Mutating a nanobody against a flavodoxin-like protein

The target was a flavodoxin-like domain-containing protein from Pseudomonadota: MKVLVAYATVTGNTEIIARAIASAIPGADLKKLPADLNPQDYDFIFAGFWCDKGTPDEVWQAFQKDAKARPIAYFGTMGGDPNSERGQAWVNKVAGLFPCENFKGLRVWQGKIDPKILAAMAKMPGAKPMTPERQARLDEAAKHPTAEDQAQAGAWALELLKNFRNDK

The starting binder was this 120-residue nanobody: DVQLVESGGGLVQAGGSLRLSCAASGFTISSYNMYWGRQAPGKGREWVSGIRSKDGYTAYASSVKGRFTISRDNAKNTLYLQMNNLKPEDTALYYCARLQTLNSLAYLYWGQGTQVTVSS

Folding the sequences together gives this model.
């Protein structure tokens, strides 16, 4: 079985998860998008994204248009905790935007927020004051993607491939 | 409580038609990606069709394209699969599914299924 792990990344968070997934799968190809590849060469695709303003980026969207002809699972990163109520709602909204074709699953991990983005947000009109609670959430986010997140990503990918082999 | 109840399966001769229904409760069907899958005897479950929540975009497995049509009735909160020109190889237990999220995961939540048997 030939597996592709393809990803688009802005800040490197999605790349960390993509590398963890590819490392867990013997012989998987790992490709940063845009890349010279043909999705039809693969039996299963993991497609990694980051979301700007609640939608995946344009480079990723162009890739998935062709890749969805194959069995495909999606993975991504976000700045907030995806397991919080707000994070779960965001994951549900983003998952609803993905194509229906050959959908095998989606999982999202927390990643660190780019310090340049944090600095820019602090300078915007109407910027919220830093509170101890907000600082604590930013400090926790800065730890991610952790080694545990990476192990979970590998385990998640292997589970999906196991389920796919059993369904064939 | 999210619940999916399929119905409309049965025995039909090759070339015939059936319409499957999936009655949804505990959620609004138009808010989620919805799917049909099937499992033939001795085989794994395969994806058959899907309808995307945001815009109603539909997609089909190549084996059923042009013969099967997925649709939804939001007023009845029900998903449908119209199956035309049925073939013996369409014999399977047919399931509907909703895109489900739990924490950071999104996956398919399947109903119990309705049997379709196509005789030659």
């Amino acid at each position: 079985m030939k597996v592709l792990v393809a990803y688009a990344t802005v800040t490197g968070n999605t790349e960390i998860i993509a590398r963890a997934i590819a490392s867990a799968i013997p012989g998987a190809d790992l490709k940063k998008l845009p890349a010279d590849l043909n999705p039809q060469d693969y039996d299963f695709i993991f497609a990694g994204f980051w979301c700007d303003k609640g939608t995946p980026d344009e480079v990723w969207q162009a890739f998935q248009k062709d890749a969805k002809a194959r069995p495909i699972a999606y993975f991504g990163t976000m700045g907030g905790d995806p397991n919080s109520e707000r994070g779960q709602a965001w994951v549900n909204k983003v998952a609803g935007l993905f194509p229906c074709e050959n959908f095998k699953g989606l999982r999202v991990w927390q990643g660190k927020i780019d310090p340049k983005i944090l600095a820019a947000m602090a300078k915007m009109p109407g910027a919220k004051p830093m509170t101890p609670e907000r600082q604590a959430r930013l400090d926790e986010a800065a730890k991610h993607p952790t080694a545990e997140d990476q192990a979970q990503a590998g385990a998640w990918a292997l589970e999906l491939l196991k389920n796919f082999r059993n369904d064939k | 409580d999210v619940q999916l109840v399929e119905s409309g399966g049965g025995l039909v001769q090759a070339g015939g038609s059936l319409r499957l229904s999936c009655a949804a409760s505990g959620f609004t069907i138009s808010s989620y990606n919805m799917y049909w899958g099937r499992q033939a005897p001795g085989k794994g479950r395969e994806w058959v069709s899907g309808i995307r929540s945001k815009d109603g975009y539909t997609a089909y497995a190549s084996s059923v394209k042009g013969r099967f049509t997925i649709s939804r009735d939001n007023a009845k909160n029900t998903l449908y699969l119209q199956m035309n020109n049925l073939k013996p190889e369409d014999t399977a237990l047919y399931y509907c599914a909703r895109l489900q999220t739990l924490n950071s995961l999104a996956y398919l939540y399947w109903g119990q299924g309705t049997q379709v048997t196509v005789s030659s």

The site combined a target helix carrying N92 and A95, a loop around C100 to F103, and a strand from L106 to V108. The binder's CDR3 loop lay along that strand, while CDR1, CDR2 and nearby framework residues met the loop and the end of the helix. Residues are numbered sequentially along each chain, without an antibody numbering scheme. All structures and binding effects were computed, not measured.

The first step was L105R in CDR3, and predicted binding to the target was far higher. The leucine had rested against target R107. Arginine kept that contact and added a salt bridge to target E159, which may have outweighed both the closeness of two positive charges and a lost hydrogen bond from binder S104 to target R107. Binder W47 also gained contact with target N102. L105R was carried forward.

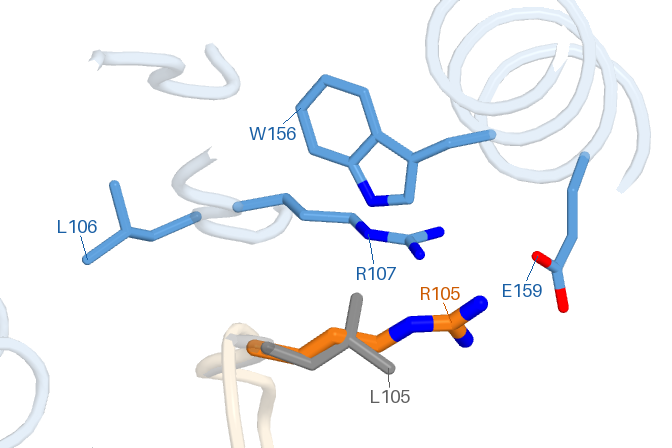
L105R, with the old side chain in gray, the new one in orange, and target L106, R107, W156 and E159 in blue. Here and below, any dashes link polar atoms that lie close in one sampled model; a bond that most other predictions lack is treated as absent in the text.

Adding R105G to the binder was expected to make binding much weaker. Glycine has no side chain to lean on target R107 or reach E159, and its flexibility may have loosened CDR3. The variant could not be placed reliably on the target, and R105 stayed.

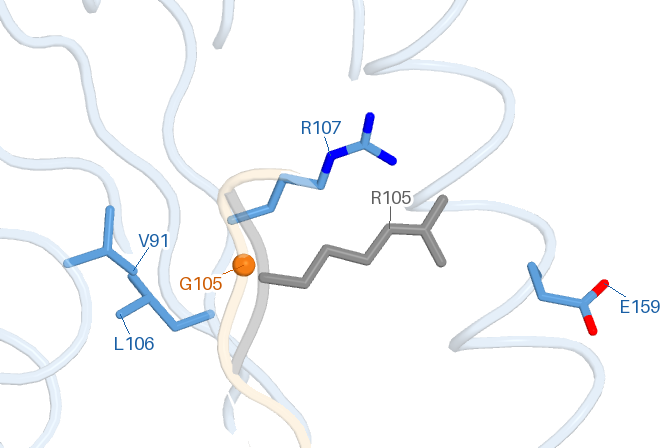
R105G with target V91, L106, R107 and E159.

Next came R105I, likely a poorer binder than the best design so far. Isoleucine preserved the contact with target R107, and binder N33 picked up one with target G96. But a hydrocarbon side chain cannot form the salt bridge to target E159, a plausible reason for the decline. The mutation was dropped.

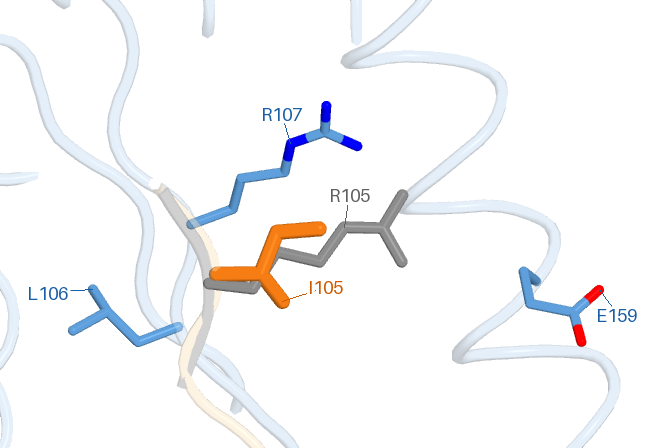
R105I with target L106, R107 and E159.

With Y107I, further along CDR3, predicted affinity was sharply lowered. The tyrosine had only grazed target F103, and the variant had no dependable binding position, so the contacts did not explain the loss. The ring may have supported the shape of its own loop, and it was retained.

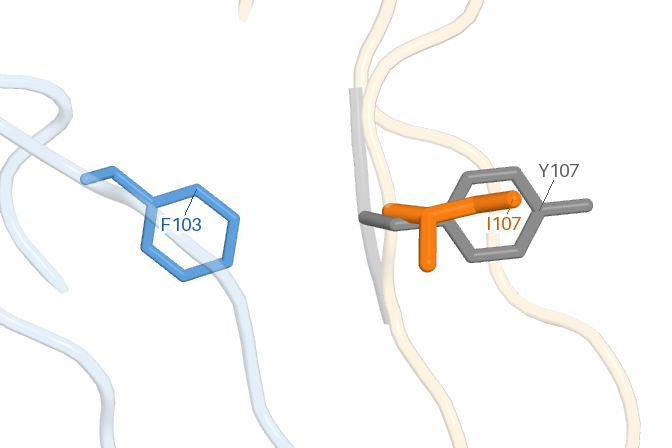
Y107I with target F103.

For I29L in CDR1 together with R105L, computed binding was far lower. Binder position 29 made no lasting target contact with either side chain. Leucine at 105 still touched target R107 but gave up the salt bridge to E159. Undoing the first step could account for the loss, though I29L may have contributed. Neither was kept.

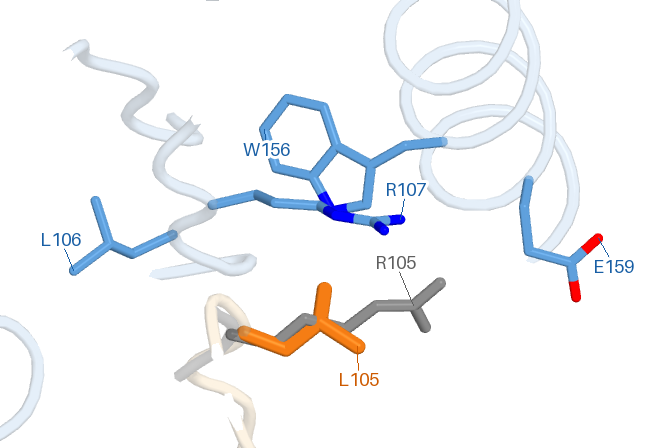
R105L with target L106, R107, W156 and E159.

Putting R52N into CDR2 was predicted to weaken binding greatly. The arginine had hydrogen-bonded to the backbone of target L97 at the end of the helix. Asparagine is neutral and perhaps too short to reach that spot, although its contacts were too uncertain to read. R52 stayed.

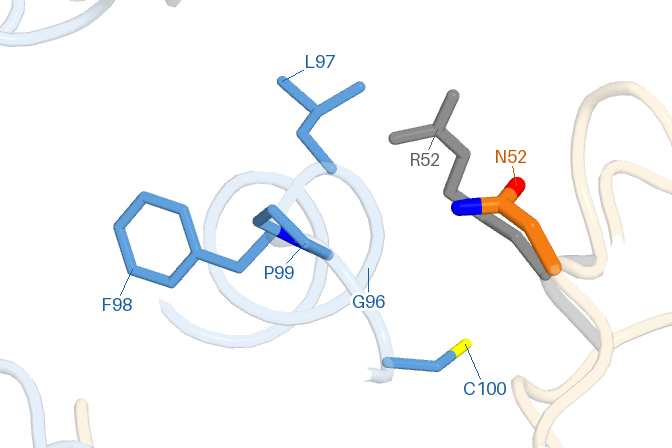
R52N, overlaid on the earlier design's position, with target G96, L97, F98, P99 and C100.

N103G in CDR3 gave a binder predicted to be better than the best design so far. Both residues only brushed target P82, N83, Q88 and V91. Binder N33 gained contact with target G96, but it had also done so with R105I, so the contacts offered no clear explanation. Glycine may have let the loop turn with less strain. N103G joined L105R.

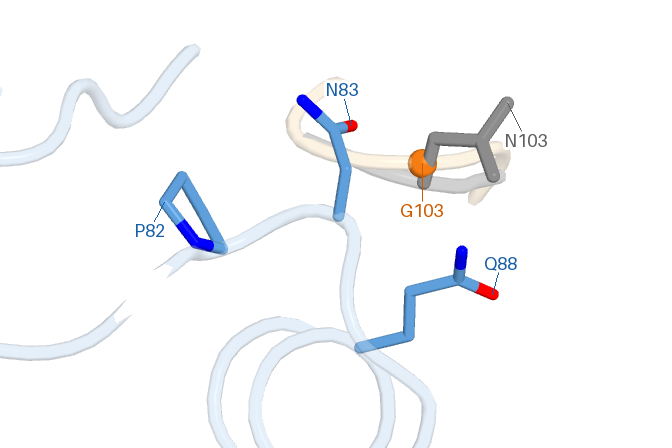
N103G with target P82, N83 and Q88.

R105I was then tried on this updated design, and modelled affinity was again lowered. Isoleucine lay against target R107 without the salt bridge to E159. The repeat suggested that packing alone could not replace a long, positive side chain here, and R105 remained.

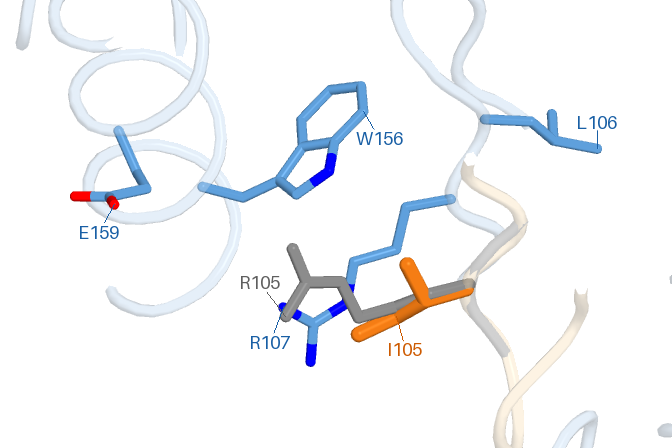
R105I with target L106, R107, W156 and E159.

For S104P in CDR3, predicted binding held about steady. Proline kept serine's contact with target P82 and its backbone-to-backbone hydrogen bond with target V108. Having neither an amide hydrogen nor a hydroxyl, it lost the backbone bond to target N83 and the side-chain bond to V108. Those bonds may have mattered little, or proline's rigidity may have compensated. With no clear gain, S104 stayed.

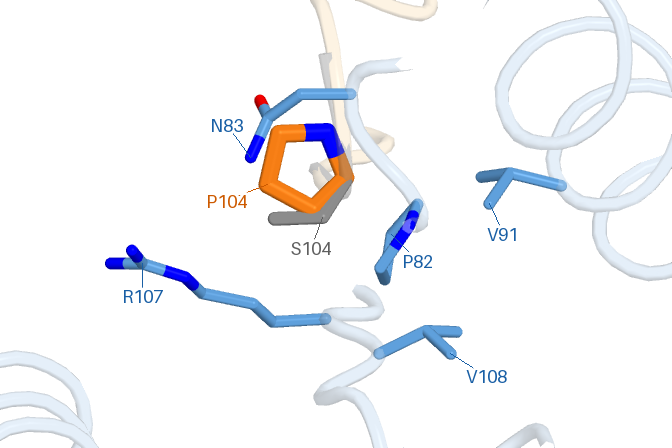
S104P with target P82, N83, V91, R107 and V108.

Adding Y35E in CDR1 and A106K in CDR3 was expected to make binding much weaker. The tyrosine had rested on target C100, while the alanine had nestled against target L106, their backbones hydrogen-bonded. Both mutations put charge at largely nonpolar contacts, so either could have been responsible. No reliable complex emerged, and both were discarded.

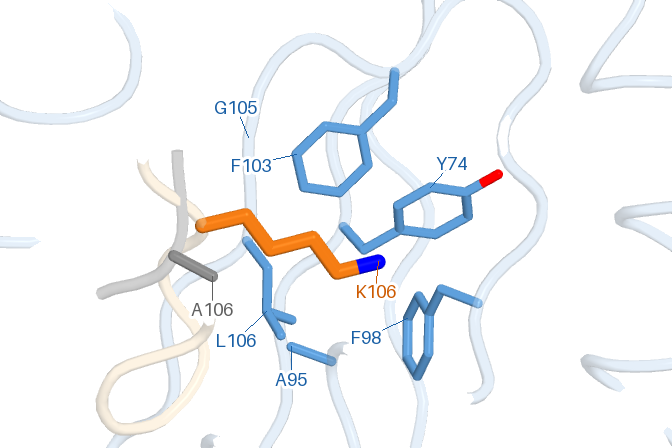
A106K, overlaid on the earlier design's position, with target Y74, A95, F98, F103, G105 and L106.

R52L with the CDR3 mutation T101F likely made a far poorer binder than the best design so far. Binder R52 had touched and hydrogen-bonded to target L97, and T101 had done the same with target N92. Neither new side chain can form such bonds, and phenylalanine may also have been too bulky. The variant's placement was uncertain, and the pair was dropped.

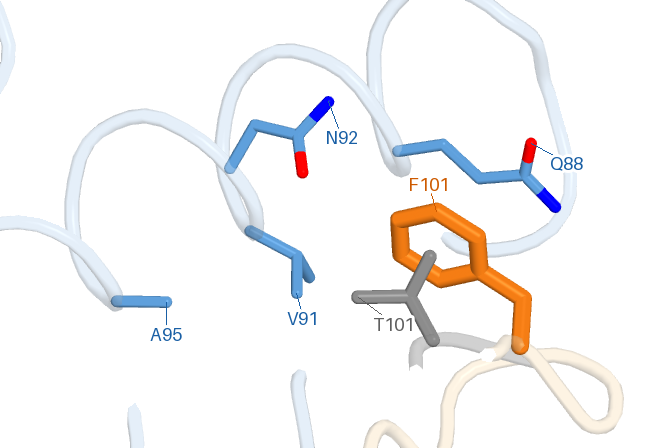
T101F with target Q88, V91, N92 and A95.

The next step paired N33F in CDR1 with T101Q, and predicted affinity was greatly lowered. Binder N33 had fitted against target G96 and C100, and T101 against target N92. Both replacements were larger and may have crowded the site, but no trustworthy structure was available to check this, and their effects could not be separated. Neither was kept.

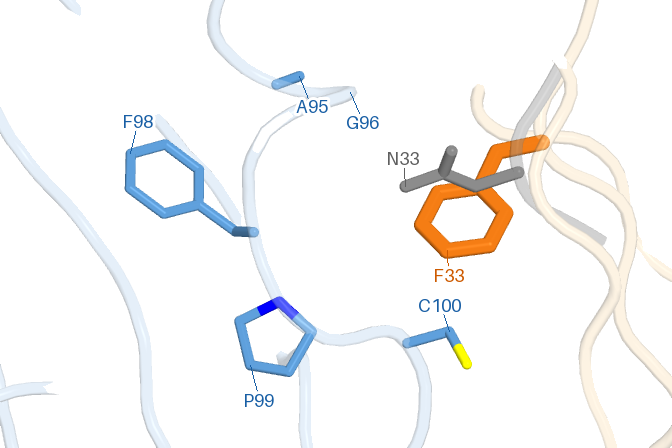
N33F with target A95, G96, F98, P99 and C100.

For K54I in CDR2 with L102D in CDR3, computed binding was higher. The lysine had leaned on target L97, which isoleucine only skimmed, and binder position 102 had no consistent target contact before or after. Binder R105 even lost its salt bridge to target E159, so the contacts did not explain the gain. Loop shape or the more negative overall charge might have helped. Both mutations were carried forward, with no way to credit either alone.

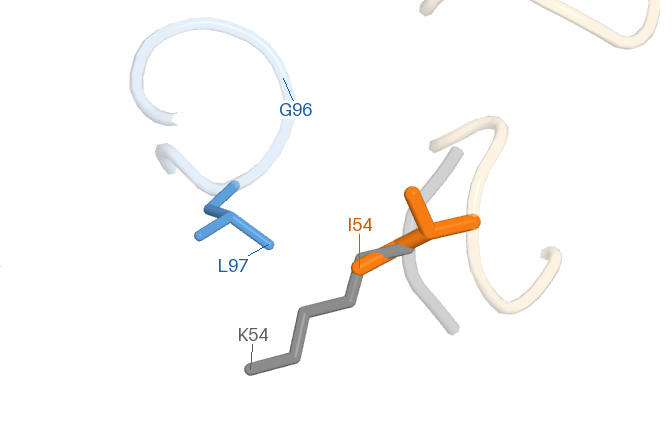
K54I with target G96 and L97.

Introducing I54D and R105N together was predicted to make binding far weaker. Aspartate put a charge where isoleucine had lightly touched the nonpolar target L97, and asparagine shortened the side chain that had lain along target R107. Either could have hurt, and the variant found no convincing position on the target. I54 and R105 stayed.

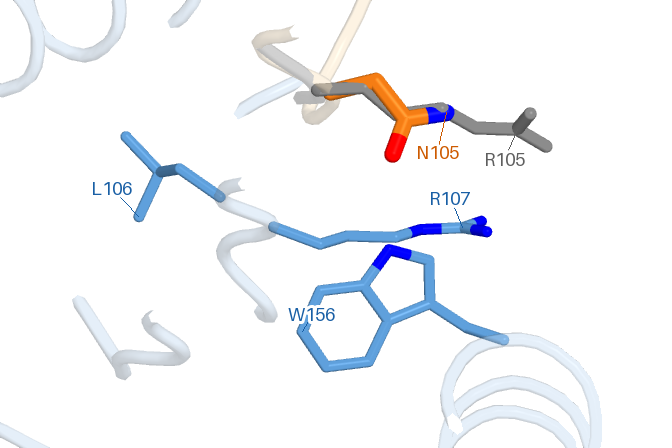
R105N with target L106, R107 and W156.

Y35I gave what was predicted to be a poorer binder than the best design so far. Tyrosine and isoleucine both touched target C100, so no lost contact explained the result. A broad, flat ring may fit there better than a branched side chain, and Y35 was retained.

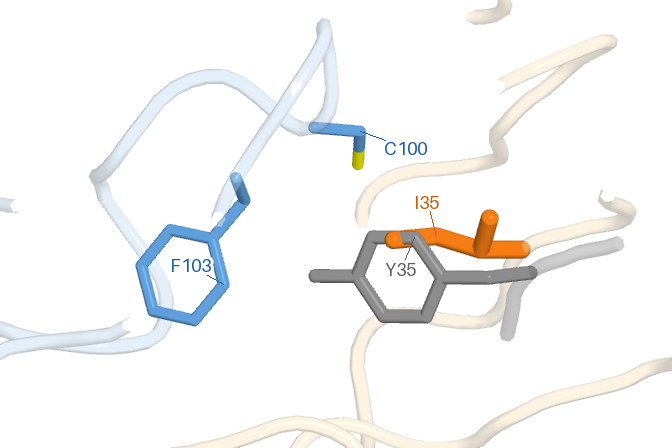
Y35I with target C100 and F103.

The best design overall carried K54I, L102D, N103G and L105R, and was predicted to bind far better than the start. Its interface was modelled with confidence and included contacts from framework G44 and R45 to target D167.

Its sequence was: DVQLVESGGGLVQAGGSLRLSCAASGFTISSYNMYWGRQAPGKGREWVSGIRSIDGYTAYASSVKGRFTISRDNAKNTLYLQMNNLKPEDTALYYCARLQTDGSRAYLYWGQGTQVTVSS

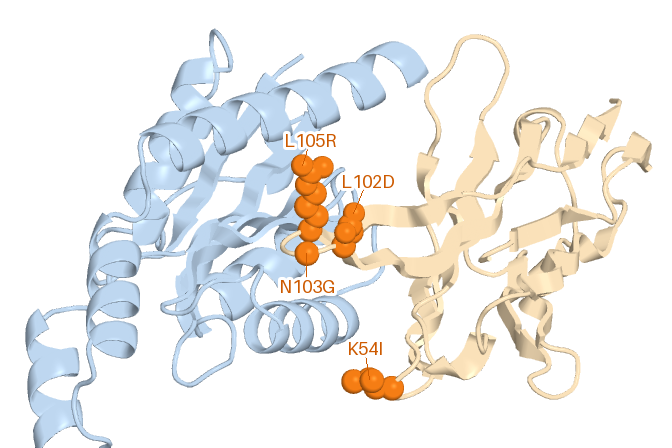
The whole final complex, with the target in pale blue, the binder in pale orange, and side chains that differ from the start as orange spheres.

Against this target, the predictions favored a CDR3 whose backbone paired with the target strand, binder S104 with target V108 and binder A106 with target L106. Serine or proline served at binder position 104, with glycine preferred just before it. Arginine was the best residue tried at 105, lying along target R107, although its salt bridge to E159 did not survive into the final design. Binder L99 and L108 supplied nonpolar contact with target F103, and binder W47, Y57 and A59 met target E101, but none of these was varied.

Elsewhere on the binder, the predictions favored arginine at 52 to reach the backbone of target L97, tyrosines at 35 and 107, and I54 with D102 as a pair. They also supported keeping the small N33, T101 and A106, though these were changed only alongside another mutation. The changes to avoid were shorter, neutral replacements for R52 or R105, loss of either tyrosine ring, and probably added bulk or charge where small residues already sat close to the target.